Designing an antibody Fv against an mRNA interferase

The target is an mRNA interferase from the Parcubacteria group.

Target sequence: MQQGEIWFADLNPTKGSEQIGKRPVVIISGDTLNNTLPIVIIVPITSKIKSYPTCVLLSASKMNGLKKDFEAVPFQIRAIAKKRLANRIGHITEEELREILKGLFLVLTH

Starting binder, heavy chain (HC) then light chain (LC): VH: EVKLHQSGAELVNPGASVKISCKAPGYLFKYTYTEWVKQRPGHGLEWIGEIDPEEGDTNYNEKFKDKATFTADTSSNTAYMQLSSLTSDDSAVYYCAKSSLLYWGQGTTVTVSS VL: DIELTQSPSSMYASLGERVTITCKASQDIKKYLNWFQQKPGKSPKTLIYHANYLQDGVPSRFSGSGSGQDYSLIISSLEFEDMGIYYCLQDYKLPLTFGGGTKLELK

A model of the two together, with the target as the first chain:
Amino acid sequence: MQQGEIWFADLNPTKGSEQIGKRPVVIISGDTLNNTLPIVIIVPITSKIKSYPTCVLLSASKMNGLKKDFEAVPFQIRAIAKKRLANRIGHITEEELREILKGLFLVLTH
Amino acid sequence: EVKLHQSGAELVNPGASVKISCKAPGYLFKYTYTEWVKQRPGHGLEWIGEIDPEEGDTNYNEKFKDKATFTADTSSNTAYMQLSSLTSDDSAVYYCAKSSLLYWGQGTTVTVSS
Amino acid sequence: DIELTQSPSSMYASLGERVTITCKASQDIKKYLNWFQQKPGKSPKTLIYHANYLQDGVPSRFSGSGSGQDYSLIISSLEFEDMGIYYCLQDYKLPLTFGGGTKLELK
């Protein structure tokens, strides 16, 4: 589990959620945290493109494994247990990661 | 661990058709292409094509566009490949895969009798 | 179509040896290159994607490198379980195309 990876994750904290299914997320925590703690910090991604300020377009590619464009939503950042991660499907570009971190910085400072 | 489950081995006559299934977890099925790959002994691996299982959009390798037809059923999280007008050259192991070939099915052996 | 040329087509190597397998593309594929391992009677298993990312559950002795047209798979210290056939694949442009494979056998 490394920074910039896209995983499917179970984001439902308490309910039996067989019907909700897993949602795609990007790991944004640095690899020091990722390699030492039982948690990662993630940003959810969505195919419902709203283009809100700070959100980042992830263009579909074989690198990220997405069949269509998604949008990363930095203001929905959260920490989750690693056991909530099901499957890795790909990796975002370095530019996309920088834009997500920039968006997160703006969310936290304004 | 991701489990892609393919239908069982097929023994078929020349000129017949066969339909291979590939079932994936629903979340994986919806958000990624289903890829299809052929493997014959001595011929390596060949990409047949892919389907967007939600929208039904397909991309075929030109070599296979008159041989293979992809479909998908979102209610069962199952993708299908039909091979038509079978010849001995179609005897192979066929794989499905997800997430740009990161996850592979177990393979389906098709044997075309002479 | 983008052609991939793997080298060598087969090789023998000893346990603990560093093994390098190469894949050359007919054009720049922008690191859209994947590596797979296949054992007899088994489906392919992804080792490396996008030139140098290690697939989850793959031992760290495997690594990938390269850019442009030239790519390598490296096994830092060969283990018995690493015997099999290795394939590269480009996923830069459709149709997706595979290399011819490299058979790795114990010396």

Every structure and every verdict on binding here is computed from a modelled interface, not measured. Residues are numbered sequentially along each chain.

The first candidate carries HC Tyr31Ile + HC Tyr103Glu + LC Tyr32Asn. My guess is that this trio weakens binding severely, so the starting design remains the running best. In CDR-H1, Tyr31 packs against target Phe8 and Phe70; Ile31 keeps only Phe8, along with the backbone bond to target Lys67. In CDR-H3, Tyr103 lies on target Asn87 and Arg88 and its side chain hydrogen-bonds to the Arg88 backbone, while Glu103 makes no lasting contact. In CDR-L1, Asn32 loses Tyr32's packing on target Lys62 and Met63. The likely common cause is the loss of aromatic surface.

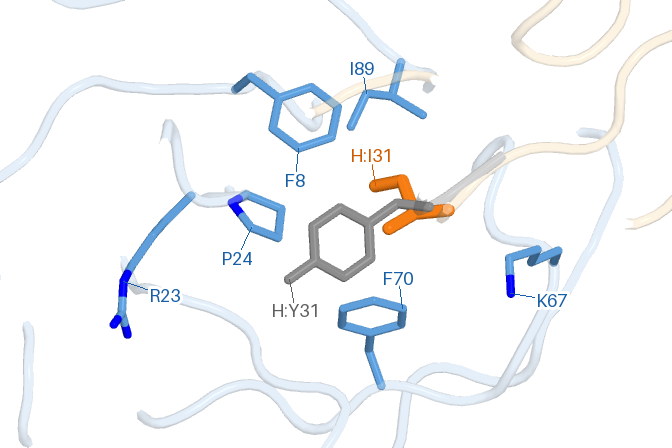
HC Tyr31Ile near target Phe8, Lys67 and Phe70, with the old side chain gray, the new one orange and the target's residues blue. Only one of the repeated predictions is pictured each time, with dashes for its possible hydrogen bonds; the text follows the consensus of the predictions, so the two can differ.

The second candidate carries HC Ser99Asp + LC Tyr32Phe + LC Tyr49Glu. Under these substitutions, the predicted affinity of this binder moves far downward, and the running best stands. Ser99 in CDR-H3 packs on target Ile89, LC Tyr32 on Lys62 and Met63, and LC Tyr49, a framework residue, on Arg88, Gly90 and His91. The model cannot place the variant reliably, so its new contacts are unknown. One plausible factor is that a charged Asp99 suits nonpolar Ile89 poorly.

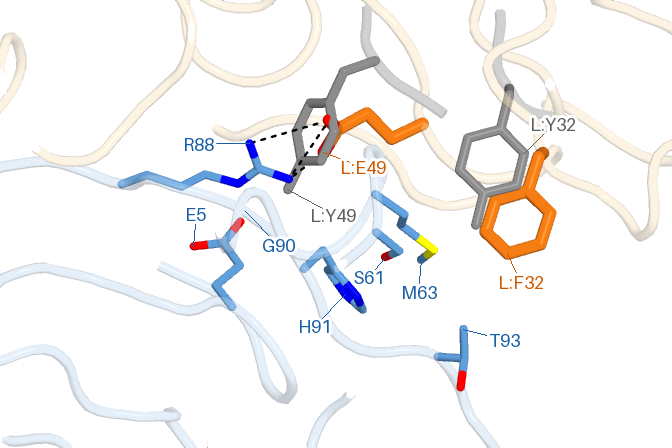
LC Tyr49Glu and LC Tyr32Phe, with target Met63, Arg88, Gly90 and His91 among the residues drawn.

The third candidate carries HC Thr32Val + HC Tyr33Ala + LC Tyr53Arg. The predicted affinity class for this set is badly compromised, and the running best is kept. In CDR-H1, Thr32 makes only marginal contact with target Gly65, Lys67 and Ile89, whereas Tyr33 packs on Lys67. In CDR-L2, Tyr53 packs on Met63 and His91. No dependable pose emerges for the variant. Ala33 is probably too small to replace the tyrosine's cover over Lys67, but the trial cannot separate the three changes.

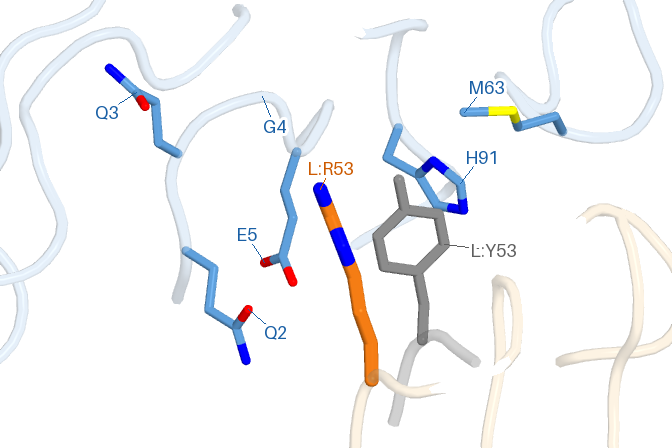
LC Tyr53Arg, with target Gln3, Met63 and His91 among the residues drawn.

The fourth candidate carries HC Ser100Gly + LC Tyr32Phe + LC Tyr49Lys. One would expect this variant, compared with the running best, to bind the target more weakly, so it is set aside. Ser100 in CDR-H3 packs on target Lys62 and its side chain bonds to that residue's backbone; Gly100 does neither. Phe32 still packs on Met63 but not on Lys62. Lys49 gives up Arg88, Gly90 and His91 for a faint touch on Lys62. Like charge probably makes lysine a poor fit among these basic target residues.

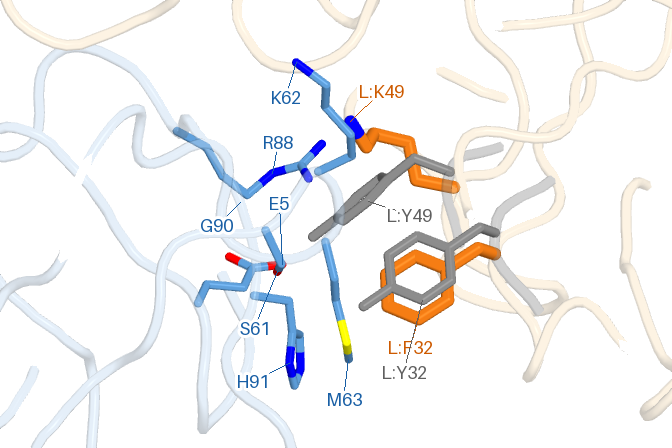
LC Tyr49Lys and LC Tyr32Phe, with target Lys62, Met63, Arg88 and His91 among the residues drawn.

The fifth candidate carries HC Tyr31Leu + LC Tyr49Glu + LC Leu96Trp. Owing to these substitutions, the modelled complex weakens greatly, and the running best does not change. Tyr31 packs on target Phe8 and Phe70, and LC Tyr49 on Arg88, Gly90 and His91. Leu96, in CDR-L3, has only slight contact with Lys62. The variant's pose is too uncertain to read. Two aromatic rings disappear from contact positions, which may outweigh the one added at position 96.

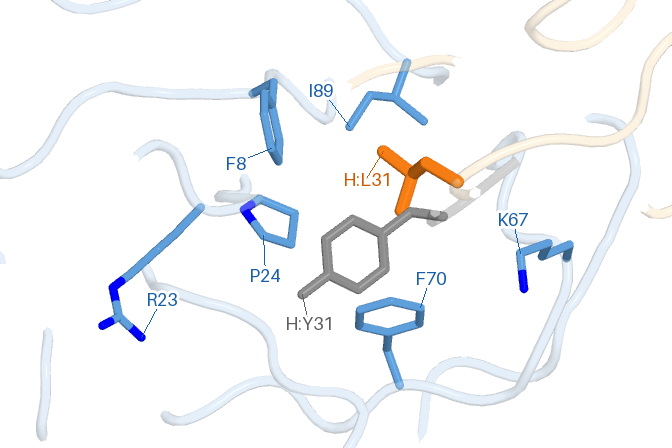
HC Tyr31Leu, with target Phe8, Lys67 and Phe70 among the residues drawn.

The sixth candidate carries HC Leu28Ala + LC Tyr49Phe + LC Leu54Phe. This variant binds the target worse, probably, and is not carried forward. Yet much of the contact survives: Ala28 in CDR-H1 packs on target Phe8, Phe49 keeps Arg88 and His91 while losing Gly90, and the backbone of Phe54 in CDR-L2 bonds to Arg88. HC Tyr31 also gains packing on Pro24. These contacts do not fully explain the decline; the missing hydroxyl at LC 49 may contribute.

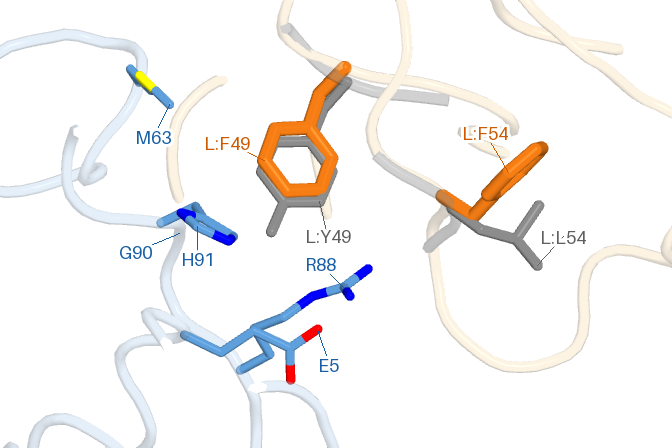
LC Tyr49Phe and LC Leu54Phe, with target Arg88, Gly90 and His91 among the residues drawn.

The seventh candidate carries HC Tyr33Trp + LC Tyr49Leu. My guess is that the pair weakens binding by a wide margin, leaving the running best in place. Trp33 packs on target Lys67 just as Tyr33 did, but Leu49 holds none of Tyr49's partners, Arg88, Gly90 and His91. Elsewhere, HC Leu102 comes off Ile89 and LC Tyr32 off Lys62, while HC Thr32 gains packing on Ile89. The loss of the ring at LC 49 is the likelier culprit, since position 33 keeps its contact.

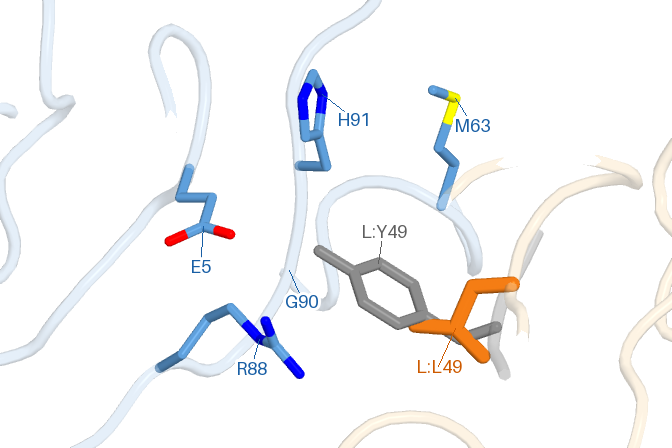
LC Tyr49Leu, with target Arg88, Gly90 and His91 among the residues drawn.

The eighth candidate carries HC Tyr33Asp + HC Glu50Gln + LC Tyr53Gln. Under these substitutions, the predicted affinity of this binder moves far downward, and the running best holds. Tyr33 packs on target Lys67; Glu50, in CDR-H2, forms a salt bridge with Lys62; LC Tyr53 packs on Met63 and His91. The variant has no pose worth interpreting. Neutral Gln50 cannot form a salt bridge with Lys62, a probable part of the cost.

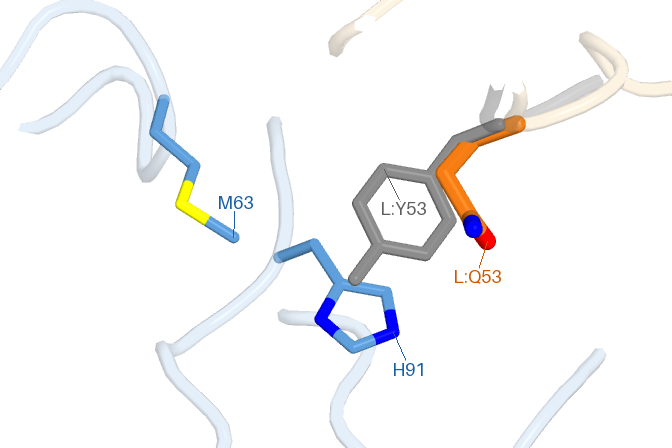
LC Tyr53Gln laid onto the earlier design's pose, with target Met63 and His91.

The ninth candidate carries HC Thr32Val + HC Tyr33Ala + LC Gln55Ala. The predicted affinity class for this set is severely compromised, and nothing is carried forward. The CDR-H1 pair is the one seen in the third candidate. Gln55 in CDR-L2 hydrogen-bonds to target Arg88, which an alanine side chain cannot do. Again the modelled placement is unreliable. The shared pair is a reasonable suspect, though neither trial isolates it.

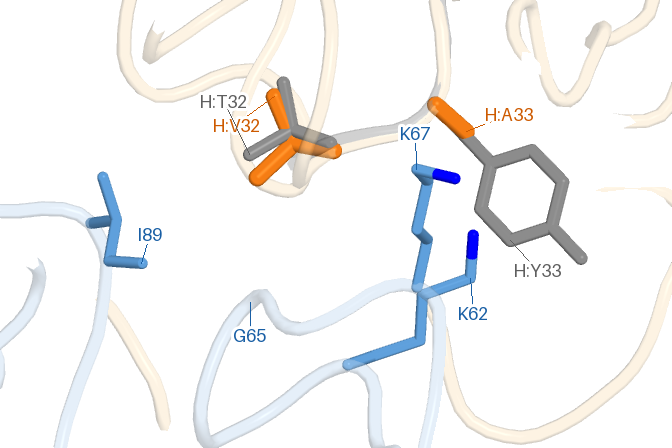
HC Thr32Val and HC Tyr33Ala, with target Lys62, Gly65, Lys67 and Ile89.

The tenth candidate carries HC Lys30Arg + HC Tyr33Leu + LC Lys31Asn. One would expect this variant to bind the target about as tightly as the running best, which therefore stays. The backbone of Arg30 bonds to target Lys67, and Leu33 packs on Lys67 as Tyr33 did. LC position 31 has no firm contact before or after. HC Glu54 loses its salt bridge with Lys68, while HC Tyr31 and Thr32 gain packing on Pro24 and Ile89. Leucine is probably bulky enough to cover Lys67 without a ring.

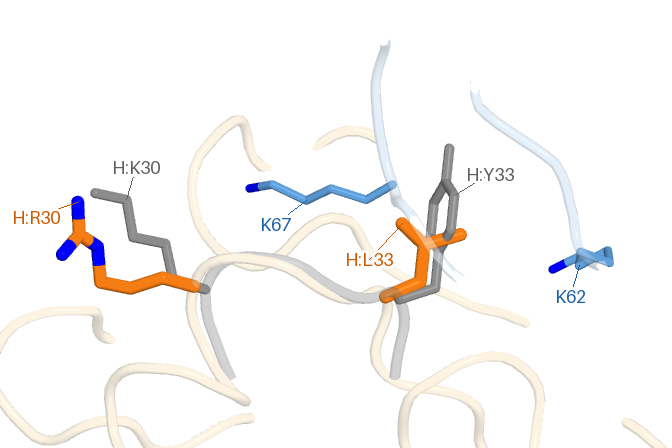
HC Tyr33Leu and HC Lys30Arg, with target Lys62 and Lys67.

The eleventh candidate carries HC Ser100Thr + HC Leu102Trp + LC Tyr32Ala. Owing to these substitutions, the modelled complex strengthens, and this variant becomes the running best. Thr100 keeps both the packing on target Lys62 and the side-chain bond to its backbone. Trp102 exchanges Leu102's packing on Ile89 for packing on Arg88. Ala32 drops Lys62 and Met63. LC Tyr49 gains a hydrogen bond to Glu5, and LC Asp56 a side-chain bond to the Met1 backbone, though HC Glu35 loses its salt bridge with Lys62. The broad Trp102 may help cover Arg88, but the gain belongs to the set.

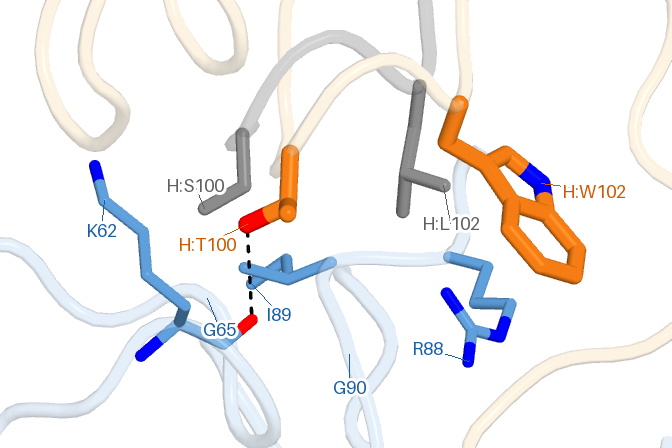
HC Ser100Thr and HC Leu102Trp, with target Lys62, Arg88 and Ile89 among the residues drawn.

The twelfth candidate, built on that new design, carries HC Tyr27Gln + HC Asp52Gly + HC Tyr103Gly. This variant binds the target much worse, probably, and is dropped. Tyr27 in CDR-H1 packs on target Phe8, Lys22, Ala86 and Asn87 and hydrogen-bonds to Asn87. Asp52 in CDR-H2 has a salt bridge with Lys67, and Tyr103 packs on Arg88 and bonds to its backbone. The variant's pose is not dependable. Gly52 has no charge to offer Lys67, and that probably contributes.

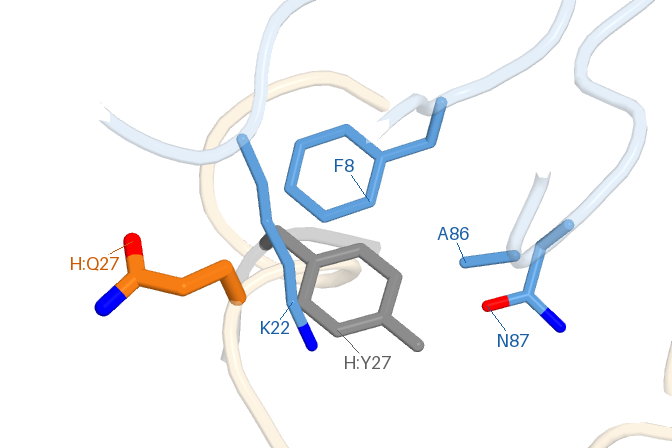
HC Tyr27Gln, with target Phe8, Lys22, Ala86 and Asn87.

The thirteenth candidate carries HC Thr32Ile + HC Tyr103Phe + LC Asp56Tyr. My guess is that this trio weakens binding heavily, so the running best is still the eleventh candidate. Thr32 only grazes target Gly65, Lys67 and Ile89. Tyr103 uses its side chain to bond to the Arg88 backbone, and LC Asp56 does likewise with the Met1 backbone, despite sitting near like-charged Glu5. No reliable pose is available. Phe103 lacks the hydroxyl needed for the Arg88 bond, one likely contributor.

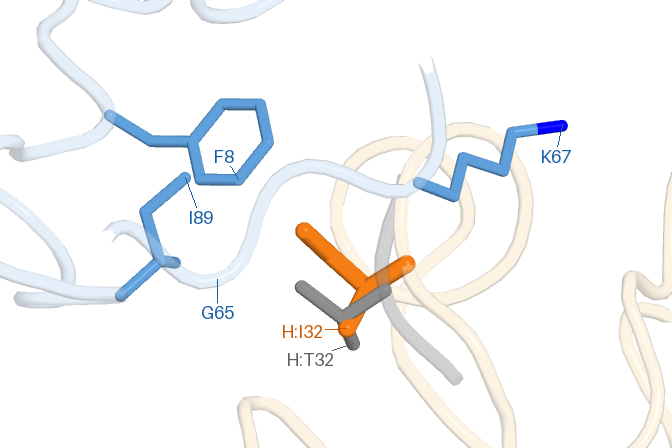
HC Thr32Ile, with target Phe8, Gly65, Lys67 and Ile89.

The fourteenth candidate carries HC Tyr31Phe + LC Tyr53Val. Under these substitutions, the predicted affinity of this binder moves upward, and the variant becomes the running best. Tyr31 packs on target Phe8 alone in the previous design; Phe31 packs on Phe8, Pro24, Phe70 and Ile89. Val53 trades His91 for a faint touch on Gln2. HC Glu35 recovers its salt bridge with Lys62, and HC Ser99 gains a side-chain bond to the Arg88 backbone. A fully nonpolar ring probably suits the greasy surroundings of position 31.

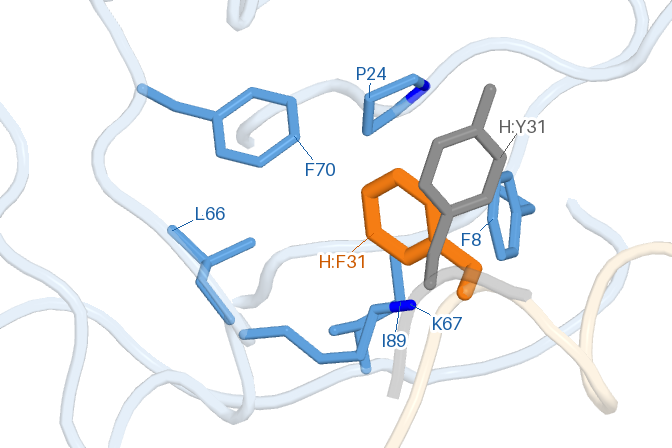
HC Tyr31Phe, with target Phe8, Pro24, Phe70 and Ile89 among the residues drawn.

The fifteenth candidate carries HC Leu28Glu + LC Val53Arg + LC Gln55Asp. The predicted affinity class for this set is improved, and the variant becomes the running best. Glu28 packs on target Phe8 where Leu28 packed on Asn87. The side chain of Arg53 bonds to the Gln3 backbone, and Asp55 lightly touches Gln2. The backbone of LC Leu54 regains its bond to Gln2, while Phe31 gives up Pro24 and Ile89 but keeps Phe8. Arg53's longer, polar side chain probably allows a bond that valine could not make.

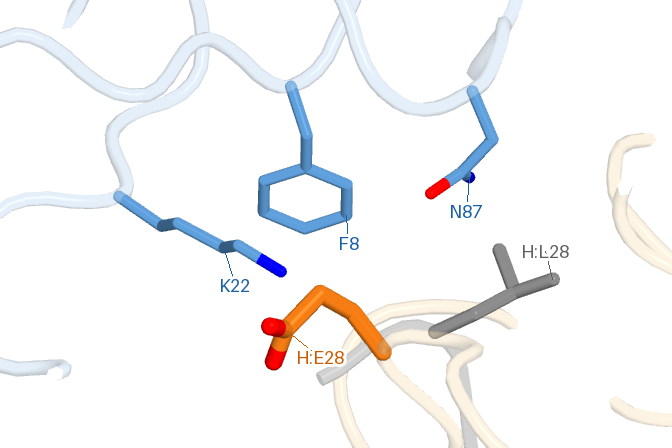
HC Leu28Glu, with target Phe8, Lys22 and Asn87.

This fifteenth candidate is the overall best, predicted to bind far better than the starting design.

Final sequence: VH: EVKLHQSGAELVNPGASVKISCKAPGYEFKFTYTEWVKQRPGHGLEWIGEIDPEEGDTNYNEKFKDKATFTADTSSNTAYMQLSSLTSDDSAVYYCAKSTLWYWGQGTTVTVSS VL: DIELTQSPSSMYASLGERVTITCKASQDIKKALNWFQQKPGKSPKTLIYHANRLDDGVPSRFSGSGSGQDYSLIISSLEFEDMGIYYCLQDYKLPLTFGGGTKLELK

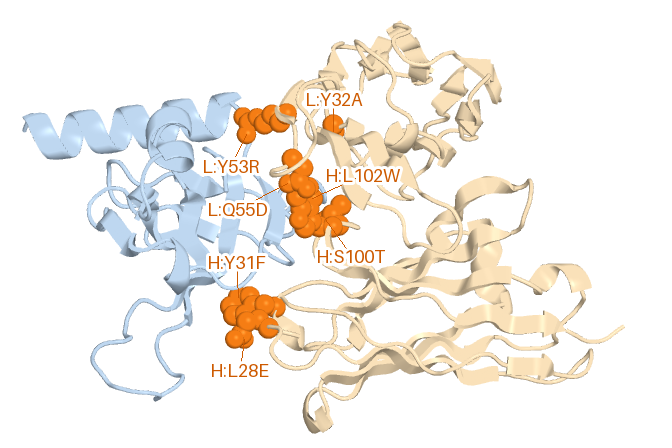
The whole final complex, with the target pale blue, the binder pale orange and the side chains that differ from the start as orange spheres.

What does this target want from a binder? The predictions favor acids facing its basic residues: HC Glu35 and Glu50 at Lys62, and HC Asp52 and Glu54 at Lys67. Neutral replacements at 50 and 52 appear only in failing sets, though the Glu35 bridge was absent from one improved design.

Aromatic residues carry much of the rest. LC Tyr49 has the strongest case: Glu, Lys, Leu and Phe all accompany losses. HC Tyr103 is similar, with Glu, Gly and Phe all in much weaker sets, so both its ring and its hydroxyl seem worth keeping. At HC 31, Phe is favored over Ile or Leu. HC 33 needs bulk over Lys67, and Leu appears to suffice, whereas Ala and Asp sit in failing sets. HC 100 favors a small hydroxyl side chain, Ser or Thr, over Gly, and Trp fits at HC 102.

Other positions are more forgiving. LC Tyr32 can become Ala in an improved set, and HC 28 accepts Glu. LC 53 depends on context, since Arg appears in both a failing set and an improved one. LC Asp56 is best kept for its bond to the Met1 backbone. Most of these substitutions were tested together, so treat each lesson as a lead, not a rule. Above all, the predictions advise against placing positive charge beside Lys62 and Arg88, or stripping the aromatic side chains from LC 49 and HC 103.